# Tuning a nanobody against a bacterial DUF3768 protein

The starting design is a 124-residue nanobody that lays its CDR3 loop along a strand of a bacterial DUF3768 domain-containing protein. Every structure and every effect on binding described here is computed rather than measured.

Target sequence: MPETDTTTETSAEATLIAAQNDAFRKSITDGATPKTPSGQVVVTQAVQSMGDAFVLDALRTVAAFDTFTEDNDPWGDHCFGAPEVNGVKLFWKIDLYDLDYEFGSEAPADPDRTRRVLTIMLPQDY

Starting design: EVQLVESGGGVVQPGGSLRLSCAASGFSGSSYGLYWYRQAAGIERELIASIDRRGGETYADSVKGRFTISRDNSENTMYLQMNSLRAEDTGLYYCVKLDFRPINPDLGKVTIHWGQGTLVTVSS

Predicted structure:
């Protein structure tokens, strides 16, 4: 929803969230540092049923994803992607939660108050 | 709490061999994948070998034919046999464990555990 107090503030917050989302995804293959935002990675049953090698390829592809456009990332926060892995279309998304993973984060750009859930899924799981 | 401890790194001449070990401790769950990554100075970490729980192995082109990954499930230990070592194999080697835990019929949590690394230096 682009209706905020100012476009500059929205863009700055989204840019900060995007950097945090990127750091979280890249930690899948690079390992976490103290600066990596906290969270968890989940896969759907459909993705898991494709086998361990497919799941590994999906994790590596999601970690390396960098093809954001205005069409696929209209808020500029890098919260969604639709890569192809071994000829299979996947979706991934990042949702921002409070520390207990119960409700949405009250301060999404503050990594100390936010927890991420990255979900990897097939289009049929949508 | 899972801890991964790598060992077996050291200094070796080109053409030499090393065997790395990765021992997992503090863990009672299932594991779906075991991996070796390496990091040379100034370069991003690279996946060099993997073994899944069914014994399927993968290797990066740069190490294929020279490195062999293996697993001893009774000792909860993974190995990387490195032969015909080259200067470009120098780096910090990490073991990584990928675990899956079902949350409900539709979702499973993936947990990735990283070791602290063991240094391999190939130098004349």
């Amino acid at each position: 929803m682009p209706e905020t107090d100012t476009t500059t503030e929205t863009s700055a917050e989204a840019t900060l969230i995007a950097a945090q989302n990127d750091a979280f995804r890249k930690s899948i293959t690079d390992g976490a540092t103290p600066k990596t935002p906290s969270g968890q990675v989940v896969v759907t049953q459909a993705v898991q049923s494709m086998g361990d090698a497919f799941v590994l390829d999906a994790l590596r592809t999601v970690a390396a994803f960098d093809t954001f456009t205005e069409d696929n990332d209209p808020w500029g926060d890098h919260c969604f992607g639709a890569p192809e892995v071994n000829g299979v279309k996947l979706f991934w998304k990042i949702d921002l939660y409070d520390l207990d993973y119960e409700f949405g984060s009250e301060a999404p750009a503050d990594p100390d108050r936010t927890r991420r859930v990255l979900t990897i899924m097939l289009p049929q799981d949508y | 709490e899972v801890q991964l401890v790598e060992s077996g790194g050291g200094v070796v001449q080109p053409g030499g061999s090393l065997r790395l070990s990765c021992a997992a401790s503090g863990f009672s769950g299932s594991s779906y994948g075991l991996y070796w990554y390496r990091q040379a100075a100034g370069i991003e970490r690279e996946l060099i070998a993997s073994i899944d729980r069914r014994g399927g192995e993968t290797y990066a082109d740069s190490v294929k034919g020279r490195f062999t990954i293996s697993r001893d499930n009774s000792e909860n230990t993974m190995y990387l046999q490195m032969n015909s070592l080259r200067a470009e194999d120098t780096g910090l080697y990490y073991c990584v464990k990928l675990d899956f835990r079902p949350i409900n019929p539709d979702l499973g949590k993936v947990t990735i555990h990283w070791g602290q690394g063991t240094l391999v230096t190939v130098s004349s």

Numbering is sequential along each chain, with no antibody scheme. Target residues are labelled as such; all others belong to the binder.

Asp106, Gly108 and Val110 form backbone-to-backbone hydrogen bonds with target Gln45, Val43 and Val41, respectively. Alongside, Phe100 bridges target Val43 on the strand and target Val55 on a helix. Tyr35 in CDR1, Ile112 in CDR3 and framework Trp114 rest against helical parts of the target.

## The CDR3 strand pairing

The first variant puts histidine in place of Arg53, threonine in place of Pro105 and methionine in place of Val110. Arg53 has no stable contact, Pro105 grazes target Gln45, and Val110 lies against target Val43. Predicted affinity declines, so the start remains the running best. Met110 keeps the backbone bond but leans on target Val41 instead, while the other two gain nothing. A long, flexible side chain may fit here less well than compact valine.

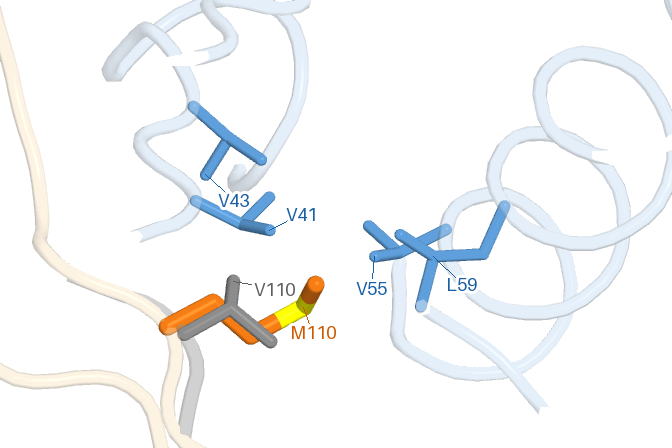
Methionine in place of Val110 near target Val41 and Val43, with the old side chain gray, the new orange and target residues blue. Dashes in these pictures mark polar contacts in a single prediction; the text follows the consensus of the predictions, so the two can differ.

Next come isoleucine in place of Leu98, which brushes target Leu59, and aspartate in place of Leu107, which covers target Thr44. The computed verdict is greatly reduced binding. The binder can no longer be placed reliably, so its new contacts are unknown. Putting a charge where leucine packed is a plausible cost.

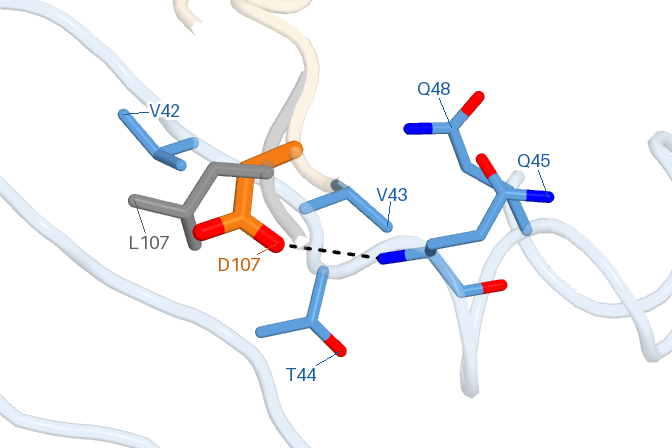
Aspartate in place of Leu107, near target Val42, Thr44 and Gln45.

Another variant has tryptophan in place of Tyr35, isoleucine in place of Leu107 and threonine in place of Val110. The old side chains touch target Leu56, Thr44 and Val43, respectively. Once scored, it is predicted to be strongly detrimental. No dependable arrangement emerges. Threonine's hydroxyl may suit the nonpolar surroundings poorly, but any of the three mutations could be responsible.

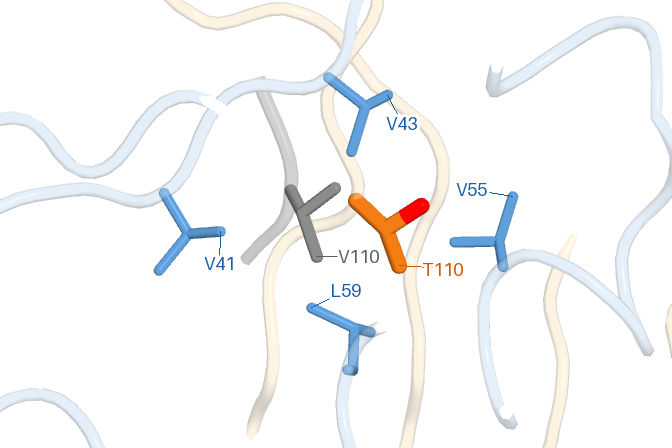
Threonine in place of Val110, overlaid on the earlier pose beside target Val41 and Val43.

Now consider leucine in place of Asp106, serine in place of Gly108 and arginine in place of Lys109. The first two positions pair with the target strand, and Lys109 rests on target Gln40. Applied to the running best, these mutations are predicted to favor binding, and all are carried forward. Those contacts persist, and Ser108 adds a hydrogen bond to target Gln48. Ile103 reaches target Val42, Ile112 shifts from target Ile28 to target Thr29, and Trp114 bonds to that threonine's backbone. Serine may help by adding a polar contact without disturbing the pairing, though its contribution is not isolated.

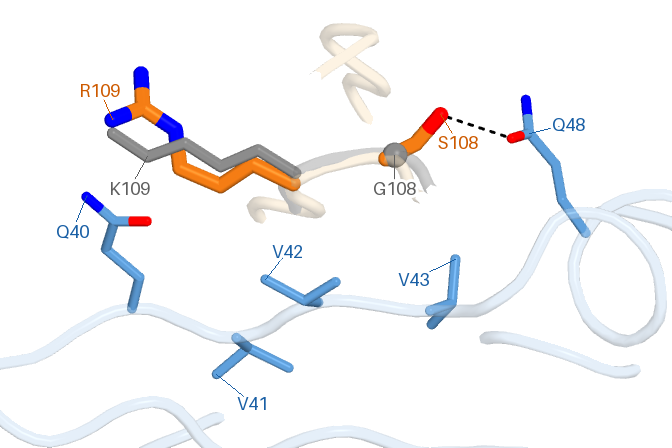
Serine in place of Gly108 and arginine in place of Lys109, near target Gln40, Val43 and Gln48.

## Facing the target's helices

The next variant has tryptophan in place of Arg109 and phenylalanine in place of both Thr111 and Ile112. Arg109 touches target Gln40, Thr111 target Ala32, and Ile112 target Thr29, Leu56 and Leu59. Modelled affinity declines. Trp109 and Phe112 keep the same partners, while Phe111 has no lasting contact, suggesting that the aromatic bulk finds no additional surface to cover.

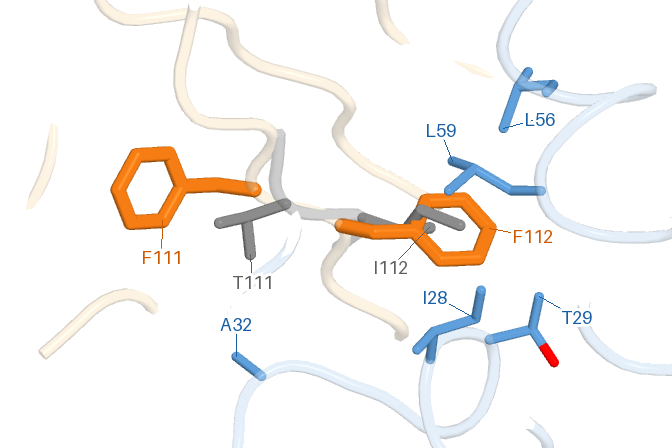
Phenylalanine in place of both Ile112 and Thr111, near target Thr29, Ala32, Leu56 and Leu59.

Arginine in place of Tyr35 is paired with glutamate in place of Arg53. Tyr35 now hydrogen-bonds to target Asp52 and lies against both it and target Leu56; Arg53 has no regular partner. The predicted verdict is essentially unchanged binding, and neither mutation is kept. Arg35 retains only target Leu56, forming no salt bridge with the nearby aspartate, and Glu53 stays unengaged. Tyrosine's hydrogen bond may therefore be worth little.

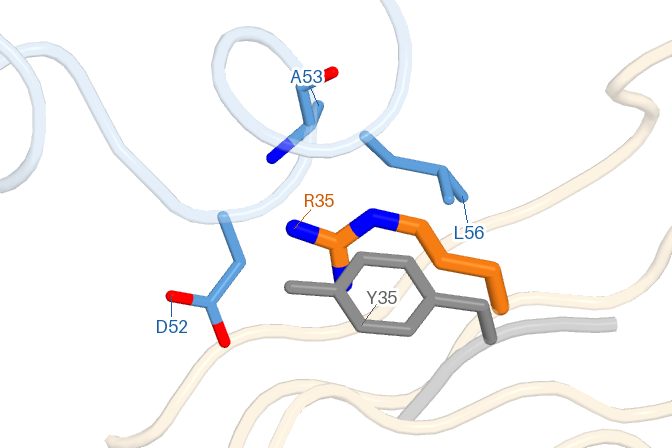
Arginine in place of Tyr35, near target Asp52, Ala53 and Leu56.

Next are threonine in place of Gly33, tryptophan in place of Tyr35 and glycine in place of Arg109. Gly33 bonds through its backbone to target Asp52, Tyr35 meets target Asp52 and Leu56, and Arg109 meets target Gln40. The prediction rates this variant beneficial, making it the running best. Thr33 adds packing and a side-chain hydrogen bond to target Asp52, which also gains bonds from Ser31 and the Tyr32 backbone. Trp35 covers target Asp52 and Leu56. Gly109 only skims the strand, but Arg101 bonds to target Gln40; Trp114 loses its hydrogen bond. Surrounding the carboxylate with CDR1 donors probably outweighs the losses.

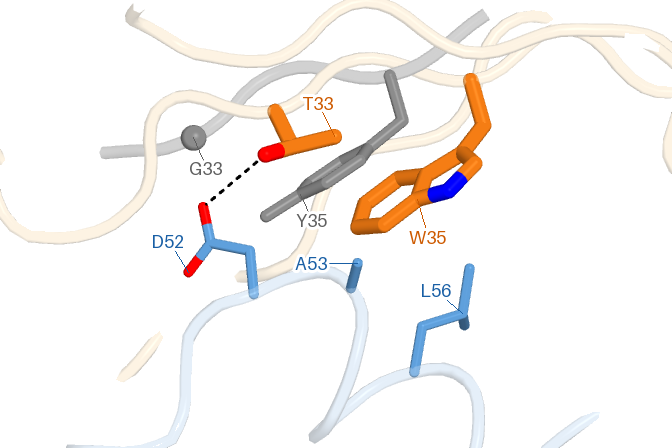
Tryptophan in place of Tyr35 and threonine in place of Gly33, near target Asp52 and Leu56.

The following variant puts arginine in place of Gly109, which skims target Val41 and Val42, and leucine in place of Ile112, which here contacts target Ile28, Leu56 and Leu59. Applied to the running best, the pair is expected to favor binding and is carried forward. Arg109 again lies against target Gln40, whose bond to Arg101 disappears. Leu112 settles on target Thr29 and Leu56, and Val110 regains target Val43. Restored packing along the strand, leucine's different branching, or both could explain the gain.

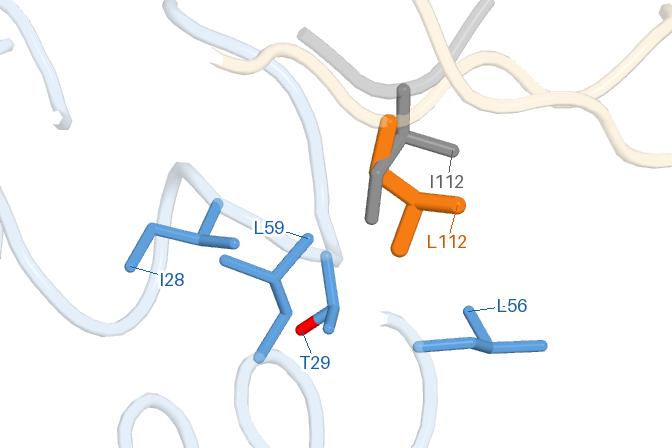
Leucine in place of Ile112, near target Ile28, Thr29, Leu56 and Leu59.

## Between strand and helix

Tyrosine in place of Phe100 comes with isoleucine in place of Leu106 and glycine in place of Ser108. Phe100 nestles among target Val43, Gln48 and Val55; the other two pair with the strand, and Ser108 also bonds to target Gln48. Predicted affinity falls sharply. The pairing survives, but Tyr100 loses target Val55, serine's side-chain bond is gone, and Ser31 and Tyr32 release target Asp52. Adding a hydroxyl in a largely nonpolar spot and removing one that had a partner may both hurt.

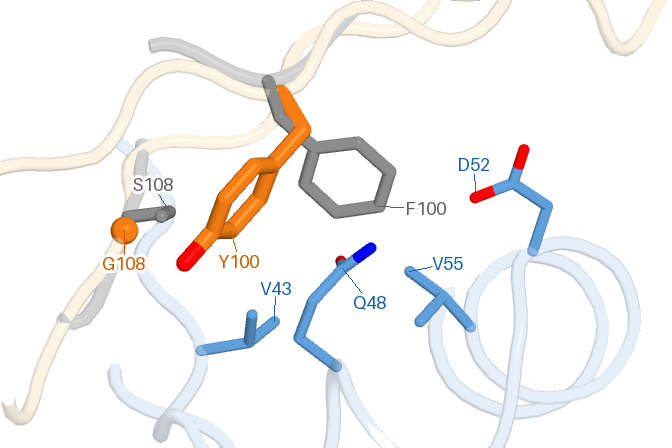
Tyrosine in place of Phe100 and glycine in place of Ser108, near target Val43, Gln48 and Val55.

Take methionine in place of Trp35 and phenylalanine in place of Val110. Trp35 spans target Asp52, Ala53 and Leu56, while Val110 fits among target Val41, Val43 and Leu59. The modelled verdict is much weaker binding. Met35 keeps only target Leu56, Phe110 loses target Val43, and the backbones of Tyr32 and Thr33 let go of target Asp52. Methionine likely offers too little flat surface, and phenylalanine too much bulk.

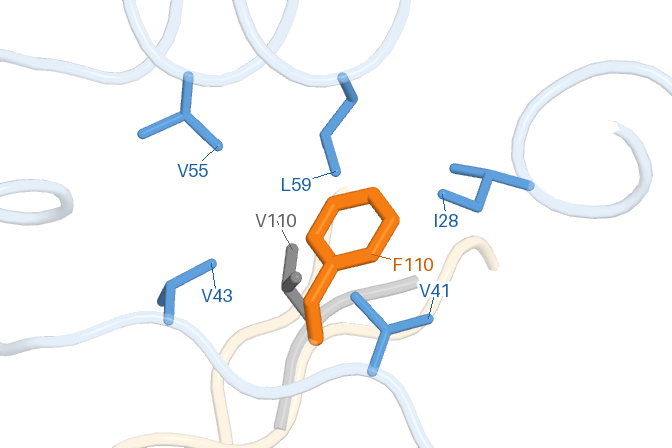
Phenylalanine in place of Val110, near target Val41, Val43 and Leu59.

## CDR1 and target Asp52

This variant carries arginine in place of Ser31, tyrosine in place of Trp35 and threonine in place of Glu57. Ser31 bonds to target Asp52, Trp35 covers that helix, and Glu57 has no persistent contact. On scoring, the combination is predicted to be highly detrimental. Tyr35 hydrogen-bonds to target Asp52, but Arg31 does not, and the backbone bonds from Tyr32 and Thr33 vanish. Tyrosine's bond seems a poor exchange for that network.

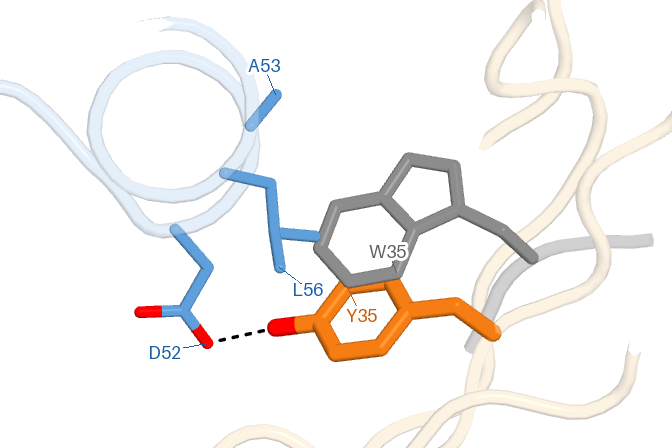
Tyrosine in place of Trp35, near target Asp52, Ala53 and Leu56.

Tyrosine in place of the helix-covering Trp35 appears again, now with serine in place of Asn104, which lacks a stable partner. Applied to the running best, the pair strongly disfavors predicted binding. Tyr35 touches only target Leu56, and Ser31 loses its bond to target Asp52. Since Ser104 is also unengaged, the smaller ring is the likelier cause.

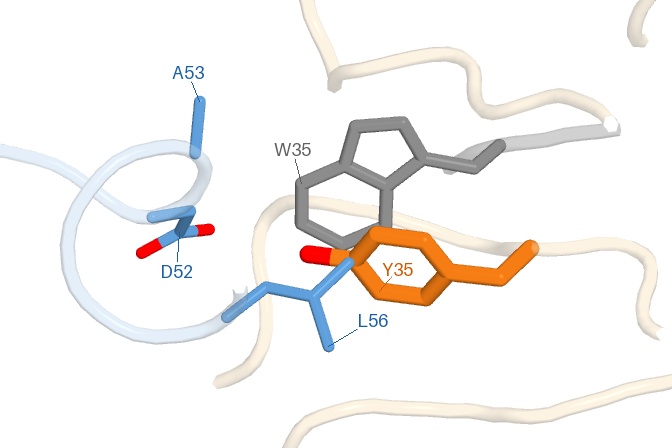
Target Asp52, Ala53 and Leu56 around tyrosine in place of Trp35.

Glycine in place of Thr58, another residue without a steady partner, next accompanies tyrosine in place of Trp35. Computed affinity drops steeply. Gly58 gains no contact, Tyr35 again reaches only target Leu56, and the Tyr32 and Thr33 backbones lose target Asp52. The recurring loss with different companion mutations suggests that tryptophan's broad ring helps seat CDR1.

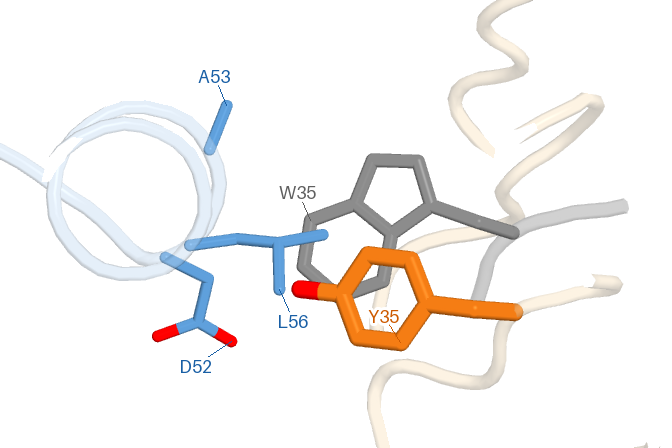
Tyrosine in place of Trp35, beside the helix bearing target Asp52, Ala53 and Leu56.

## The nonpolar side chains of CDR3

Now try phenylalanine in place of Ile103, which touches target Val42, and alanine in place of Val110, which touches target Val41, Val43 and Leu59. The predicted verdict is reduced binding. Phe103 adds contact with target Gln40, but Ala110 keeps only its backbone bond, and Ser31 and Tyr32 release target Asp52. Alanine is probably too small to fill valine's space.

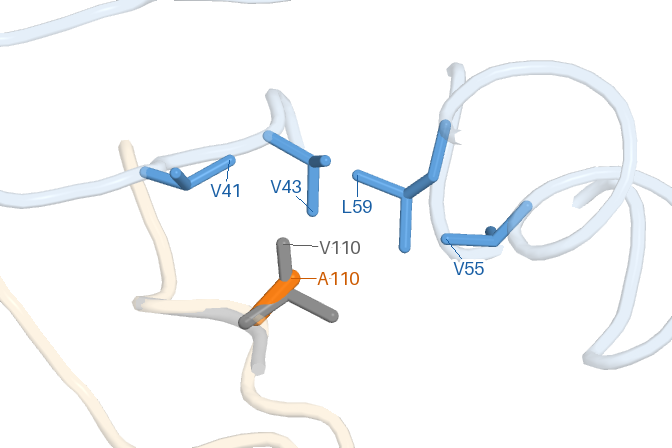
Alanine in place of Val110, near target Val41, Val43 and Leu59.

Arginine in place of Ser31 is then combined with glutamate in place of Phe100. The serine bonds to target Asp52, and the ring contacts target Val43, Gln48 and Val55. The computation judges this variant severely detrimental. The binder adopts a different pose, with Arg31 unengaged and Glu100 hydrogen-bonded to target Gln48 but off both valines. A carboxylate presumably cannot replace the nonpolar bridge between strand and helix, although Arg31 may share the blame.

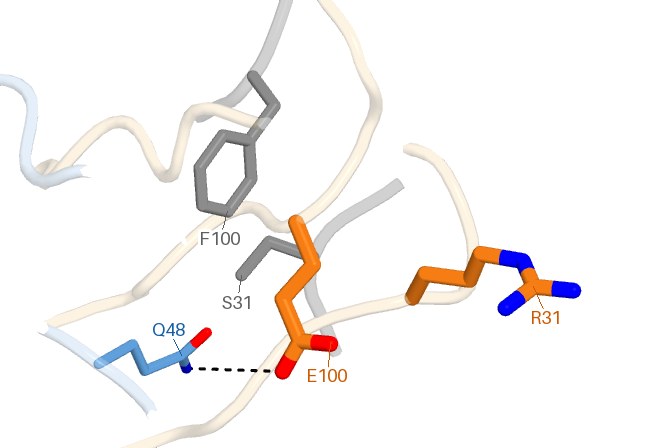
Glutamate in place of Phe100 and arginine in place of Ser31, with target Gln48 and the old binder overlaid on the new pose.

Another set has threonine in place of Ser31, isoleucine in place of Leu98 and glutamate in place of Leu106. Ser31 bonds to target Asp52, Leu98 lies against target Asp52 and Val55, and Leu106 pairs with target Gln45. Applied to the running best, the set is expected to disfavor binding. Ile98 and Glu106 preserve those contacts, but Thr31 disengages and the CDR1 backbone bonds break. A new salt bridge from Arg53 to target Asp52 apparently fails to compensate.

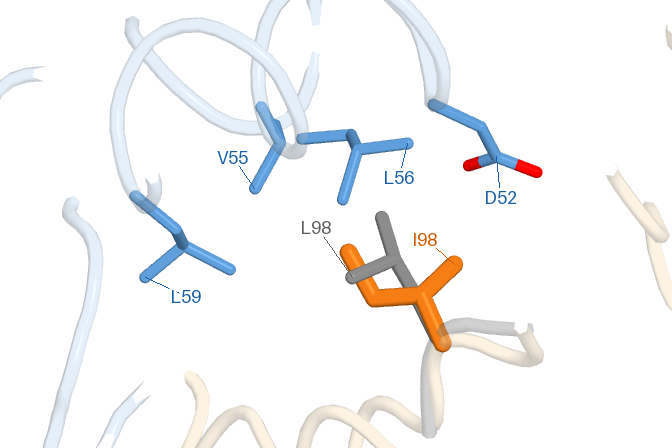
Isoleucine in place of Leu98, near target Asp52 and Val55.

A further variant puts tyrosine in place of Leu98 and tryptophan in place of both Leu107 and Val110. Leu98 meets target Asp52 and Val55, Leu107 target Thr44, and Val110 target Val41, Val43 and Leu59. Predicted affinity declines drastically. With no trustworthy placement, contacts cannot explain the result, though three large rings may simply overcrowd the interface.

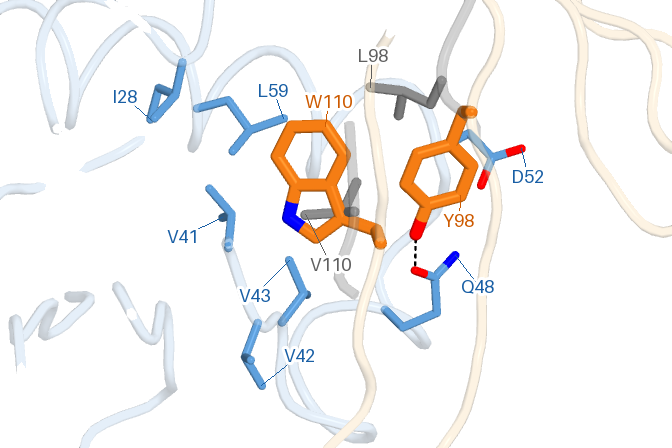
Tryptophan in place of Val110 and tyrosine in place of Leu98, near target Val41, Val43, Asp52 and Leu59.

## The whole interface

The best design overall is the variant that introduces Leu112, and it is predicted to bind far better than the start. It differs from the start in having Thr33, Trp35, Leu106, Ser108, Arg109 and Leu112.

Final design: EVQLVESGGGVVQPGGSLRLSCAASGFSGSSYTLWWYRQAAGIERELIASIDRRGGETYADSVKGRFTISRDNSENTMYLQMNSLRAEDTGLYYCVKLDFRPINPLLSRVTLHWGQGTLVTVSS

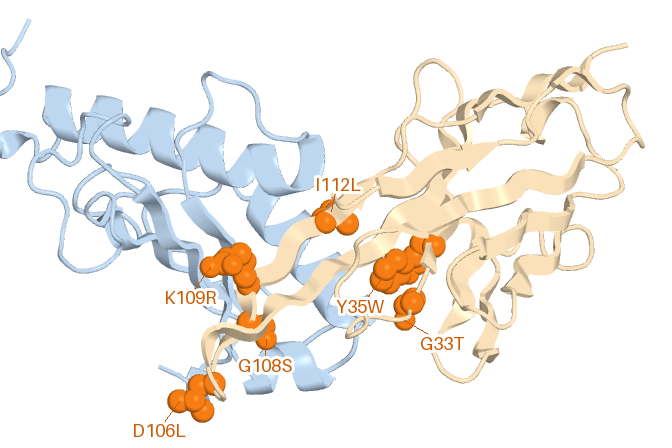
The final complex, with the target pale blue, the binder pale orange and side chains that differ from the start as orange spheres.

The predictions favor a binder that holds the target's strand and neighboring helix together, although every variant mixes mutations, so individual preferences remain inferences. Along the strand, they favor backbone pairing through binder positions 106, 108 and 110, with a small hydroxyl side chain at 108 to reach target Gln48. Nonpolar packing comes from phenylalanine at 100, compact valine at 110 and leucines at 98, 107 and 112. On the helix, they favor broad Trp35 beside the small polar Ser31 and Thr33, which join the CDR1 backbone in surrounding target Asp52.

The changes to avoid, on these predictions, are polar groups at binder positions 100 and 107, anything larger, smaller or more polar than valine at 110, clusters of added aromatic rings in CDR3, and replacements of Ser31 or Trp35 that loosen the hydrogen bonds around target Asp52.